# Side-chain swaps in a minibinder against a bacterial AIG2-like protein

The target is a bacterial gamma-glutamylcyclotransferase AIG2-like domain-containing protein.

Target sequence: MILYFAYGSNMSAVRMKQRLDWEAPRQSASLENYQLVFNQAGFNDPHWSPANIMPSRGGLVEGIVYEVEEKDLQILDVHEKYYQRFEVDILVSNGTSVKAITYLSQNAREEKSPTREYLNFLLEAKELLSPEYFEGLNRITVFSEDLLKQKGPSGKG

Starting binder sequence: MSEIFDSPEAEAAAREEFEKAFAAQKNLLGPVDISEEEAYRQFAALYKENGGEAKYYWLYVDPETGKAKFVKFEELMALFAEEKAKQ

Structure prediction before any mutation:
């Protein structure tokens, strides 16, 4: 059994079940001295960024810890292609500090907003998040694909 | 010119990685007490020491002095642990 800490789209139970083909046990958890950021170098679309975390004194990242197997991490490695596995100390719901694996990118770039669709994966975990953290996620500026559609040539020189 | 690297290609690679890392750290931390030139020298030394891997290193800001330095991830976590133990 391995503990996996999710702070991005894998906070969605539906998405995790689709990726792993089973429902791994899960609970709320937090990671001290990190901050949620959106500075991952985009692979397929440079206009928005998925979540990343960075060391930040006094920061707090809330997320979900899953009980998984090594084969599950091998599946996640494919989905987290531009991130690397890192061991972190997380606080689980009873206040205990435990070691978990997470995915963190060291290939950061300038921050770009996530899409609404991406952010919604995090918001799906509302019942496992503190109200303050959830409302903080709701205040994150999102990228709108409609702005790209407005740039096409019109023929009206 | 560069005493750290044997070739312009090696230095160009290190500068590219440095610029990514330094920009990301400044976006997170805000203004930091280290010149870009000194930050680069510290980053480049770590980059070369670790075989020129395409990764960046972390800025640590000393809470007592406000001075910043690049460190490896393991050192950063050790420094944070030392700070927590003093609380």

All structures and binding effects described here are predicted by computation, and none is measured at the bench.

## The binder's loop and first strand

Candidate 1 is Y56M, in the binder loop that leads into the first strand. Relative to the starting design, which is the incumbent, the swap makes the predicted interaction neither stronger nor weaker. The tyrosine rests against target Q106 and A108. Methionine keeps A108, reaches target M54 and forms a backbone-to-backbone hydrogen bond with Q106. The exchange of contacts appears to be an even trade, and Y56 stays.

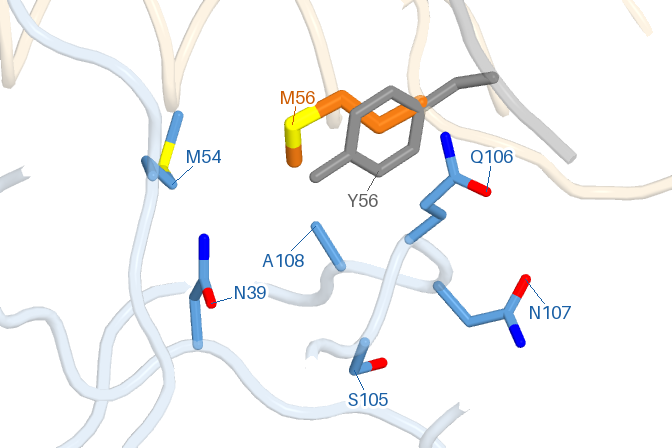
Y56M, with the old side chain in gray, the new one in orange and target residues including M54, Q106 and A108 in blue. Each close-up shows one of several predicted models, with close polar atoms joined by dashes; only those that persist from model to model count as bonds in the text.

Candidate 2 puts Y56F into the binder, and predicted affinity holds. Without its hydroxyl, the ring still meets target Q106 but lies against F86 in place of A108. Tyrosine, phenylalanine and methionine fare alike, which suggests that neither the hydroxyl nor the ring is essential here. The incumbent is unchanged.

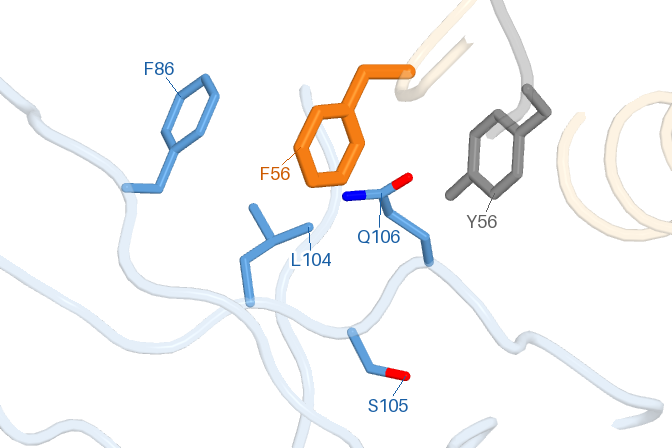
Y56F beside target F86, L104, S105 and Q106, with the old binder laid onto the new pose.

For candidate 3, Y60E in the first strand, computed binding is lower. The tyrosine only grazes target R57. Glutamate could in principle pair with that arginine, but the variant cannot be placed reliably on the target. So faint a contact does not explain the loss, and the tyrosine may instead support the binder's own strand. Y60 stays.

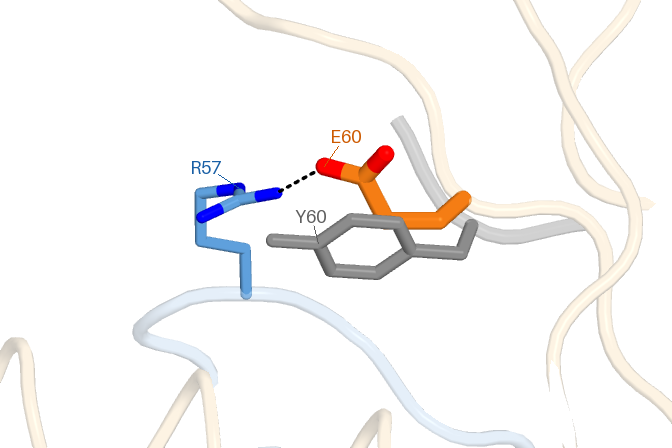
Y60E shown with target R57.

## The helices and neighbouring strand

Candidate 4 carries E83V in the third helix, and the predicted verdict is detrimental. Binder E83 forms a salt bridge with target R57. Valine is short and uncharged, so it cannot replace that pairing, and the variant has no dependable binding geometry. The swap is dropped.

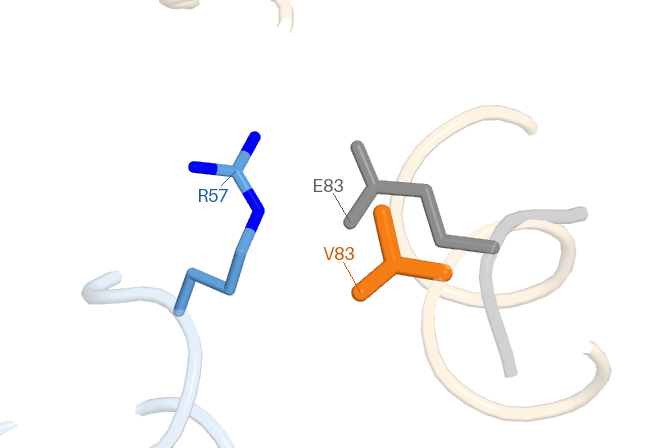
E83V near target R57, with the variant laid onto the earlier design's pose.

Candidate 5 is A24I in the first helix, which makes the modelled interaction weaker than the incumbent's. The alanine lightly brushes target N39, M54, A108 and R109. Such loose contact might suggest a cavity to fill, yet with isoleucine the binder's placement becomes uncertain. There may be too little room for a branched side chain, and A24 stays.

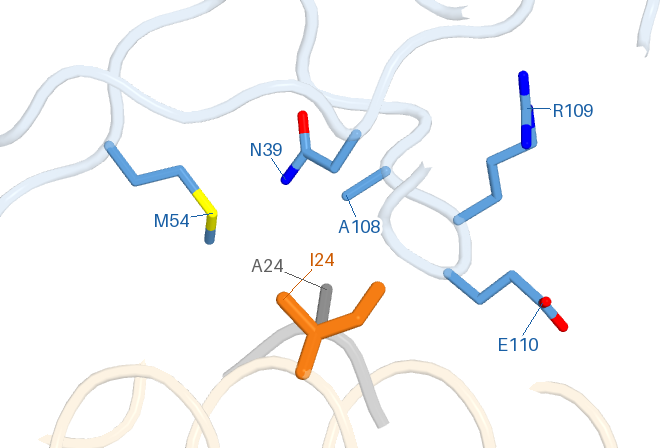
A24I among target N39, M54, A108, R109 and E110.

When candidate 6 puts F80Q into the third helix, expected affinity falls. Binder F80 lies across target N33, P55, S56 and R57, while the glutamine variant finds no well-defined fit. A flexible polar amide probably cannot cover this patch as a broad, flat ring does. F80 is retained.

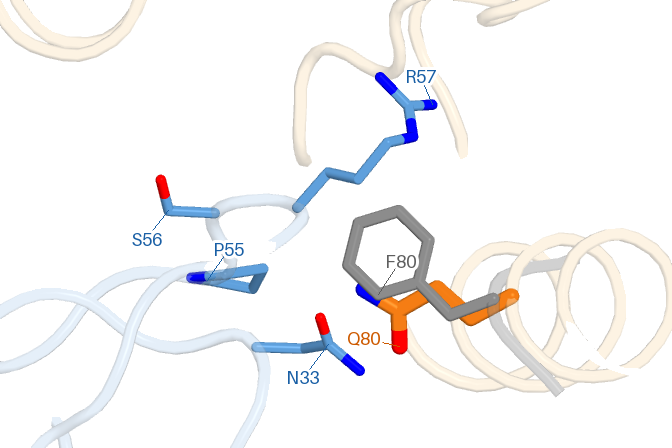
F80Q with target N33, P55, S56 and R57, the variant overlaid on the earlier design's pose.

For candidate 7, E83Q, predicted binding is lower. Glutamine has nearly the shape of glutamate but lacks the charge for a salt bridge with target R57, and the modelled complex is unreliable. Since valine and glutamine both lose ground, the negative charge is the likely requirement. E83 stays.

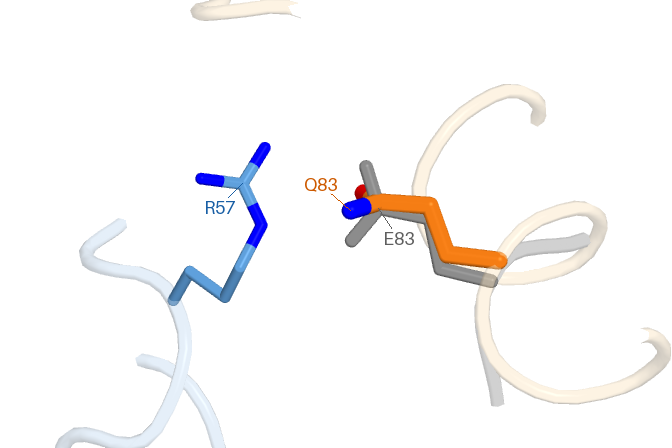
E83Q near target R57, with the variant placed on the earlier design's pose.

Candidate 8, the A24F variant, is computed to be detrimental. Alanine's light contacts with target N39, M54, A108 and R109 give way to a complex with no trustworthy arrangement. As with isoleucine, crowding is a plausible cause, and the incumbent stands.

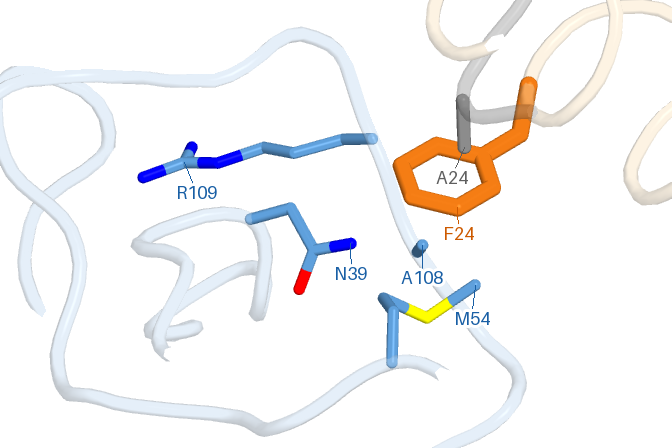
A24F among target N39, M54, A108 and R109.

Candidate 9 is F73L in the third helix, and relative to the incumbent it makes the predicted interaction far stronger. Both the old ring and the new leucine press against target F86. Elsewhere, binder M77 gains a contact with target N33. The smaller hydrophobic side chain may let the helix settle more comfortably, although the contacts alone do not account for so large a gain. F73L is carried forward in the new incumbent.

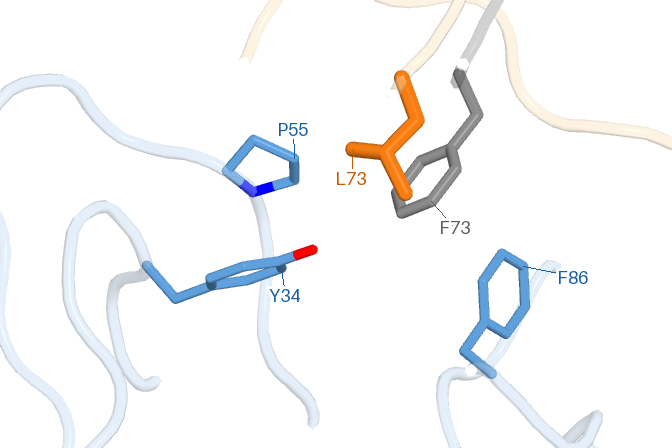
F73L with target Y34, P55 and F86.

When candidate 10 adds W58I in the first strand, modelled affinity falls sharply. In the incumbent, the tryptophan sits against target P55 and L104, whereas the isoleucine variant has no reliable placement. Isoleucine is hydrophobic and well suited to strands, so the missing property is probably the breadth of the indole ring. W58 stays.

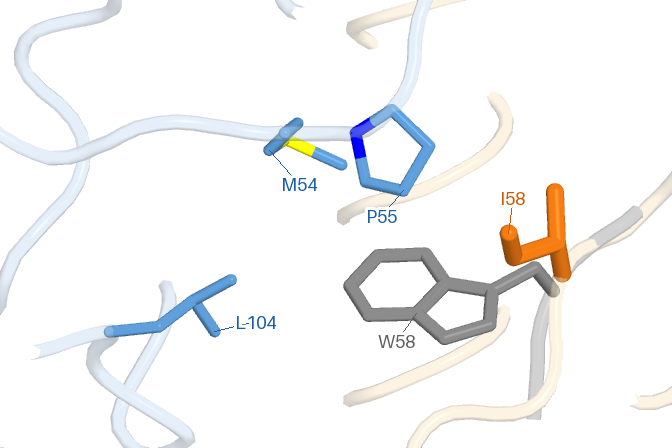
W58I with target M54, P55 and L104, the variant laid onto the earlier design's pose.

For candidate 11, A24H, computed binding is much lower. Where alanine just reaches target N39, M54 and A108, histidine makes a hydrogen bond to N39 and packs against the other two. These added contacts do not explain the loss. Isoleucine, phenylalanine and histidine all do worse than alanine, suggesting that bulk here costs more than new contacts repay. A24 is kept.

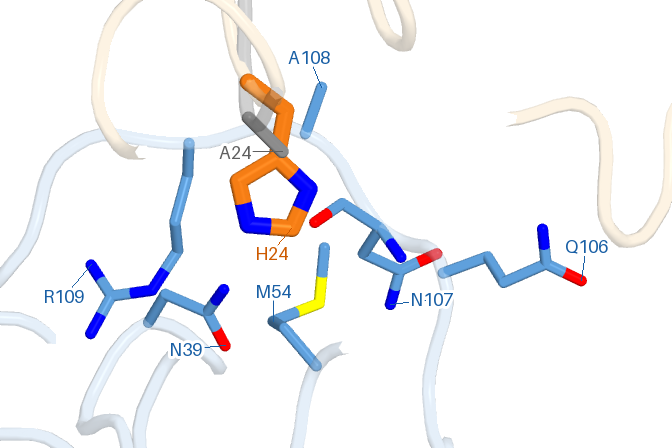
A24H with nearby target residues including N39, M54 and A108.

Candidate 12 carries L28F, one turn further along the first helix, and the predicted verdict is beneficial. In the incumbent, leucine contacts only target M54. Phenylalanine keeps that contact and extends to target Q35, V37 and S56. This surface, formed mostly by strands, seems to have room for a wider ring, with V37 and M54 as nonpolar partners. L28F joins F73L in the incumbent.

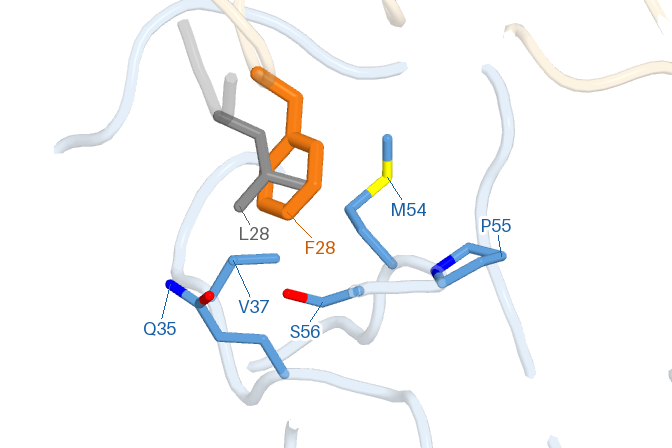
L28F with target Q35, V37, M54, P55 and S56.

## The target's loops at R57 and Q106

Candidate 13 repeats F80Q, now alongside F28 and L73, and makes the predicted interaction far weaker than the incumbent's. Binder F80 covers target N33, S56 and R57, and glutamine again leaves the binding geometry unresolved. The gains elsewhere do not appear to make this ring dispensable, so it stays.

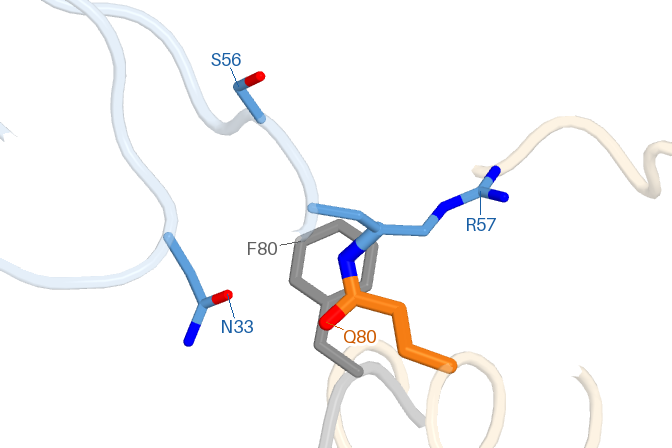
F80Q beside target N33, S56 and R57.

With F80I in the binder as candidate 14, expected affinity drops steeply. Isoleucine only skims target N33 and R57 and loses the ring's contact with S56. Hydrophobic character alone seems insufficient without the reach and flat face of phenylalanine. The incumbent stands.

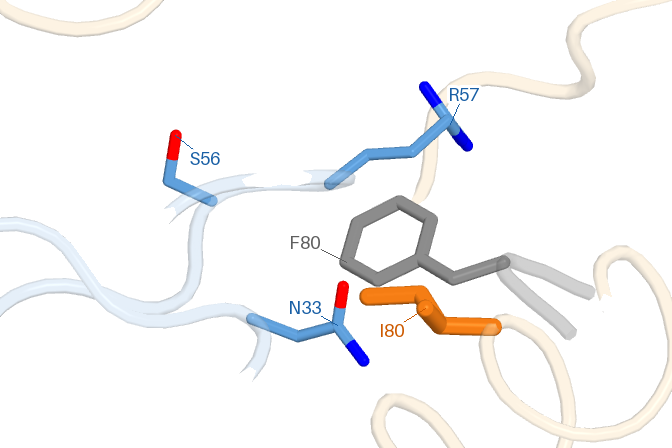
F80I beside target N33, S56 and R57.

For candidate 15, Y57I in the first strand, predicted binding is higher. Binder Y57 has no consistent contact with the target, while I57 makes a backbone hydrogen bond to target Q106. Binder A54 also gains a backbone hydrogen bond to Q106, and binder A24 and N27 now rest against target N107 and R109, respectively. The effect looks indirect: beta-branched isoleucine favors an extended backbone and may help align this region with the target loop. Y57I enters the incumbent.

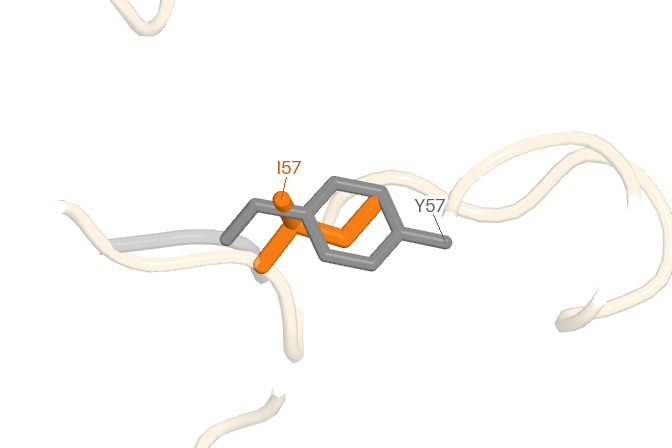
Y57I, with no target residue close enough to be drawn.

Candidate 16, the F80N variant, is computed to be strongly detrimental. The ring that spans target N33, S56 and R57 becomes a short polar amide, and no convincing bound arrangement emerges. As with glutamine and isoleucine, the likely cause is the loss of a broad aromatic surface. F80 stays.

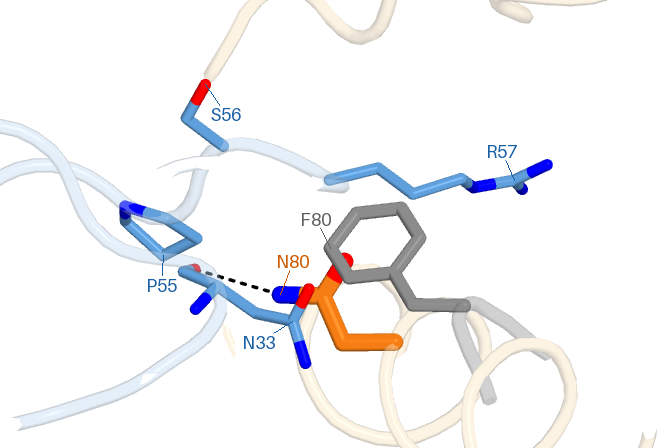
F80N with target N33, P55, S56 and R57.

## The whole interface

The best design overall is candidate 15, which combines L28F, Y57I and F73L. It is predicted to bind far better than the start, and its interface is modelled with confidence.

Final binder sequence: MSEIFDSPEAEAAAREEFEKAFAAQKNFLGPVDISEEEAYRQFAALYKENGGEAKYIWLYVDPETGKAKFVKLEELMALFAEEKAKQ

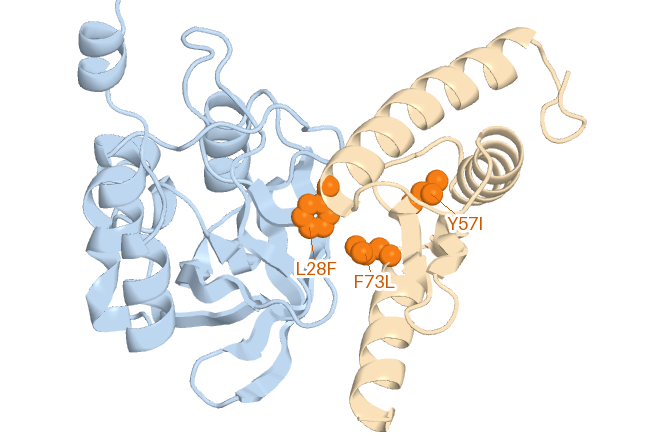
The whole final complex, with the target in pale blue, the binder in pale orange and the side chains that differ from the start as orange spheres.

The predictions favor broad aromatic side chains at three binder positions. F28 covers target Q35, V37, M54 and S56; W58 spans target M54, P55, F86, L104 and Q106; and F80 lies over target N33, S56 and R57. Against target F86, by contrast, binder position 73 does much better with leucine than with phenylalanine. Binder L76 and M77 add packing around target P55, though no swap tests them.

On the polar side, the predictions favor a negative charge at binder position 83 to pair with target R57. Backbone hydrogen bonds tie binder A54, K55 and I57 to target Q106, and binder V61 to target R57. Isoleucine is preferred to tyrosine at binder position 57, while position 56 accepts tyrosine, phenylalanine or methionine in the starting design.

For predicted affinity, the binder changes to avoid are enlarging A24, neutralizing E83, replacing Y60 with glutamate, reducing W58 to isoleucine, and trading the F80 ring for a smaller aliphatic or polar side chain.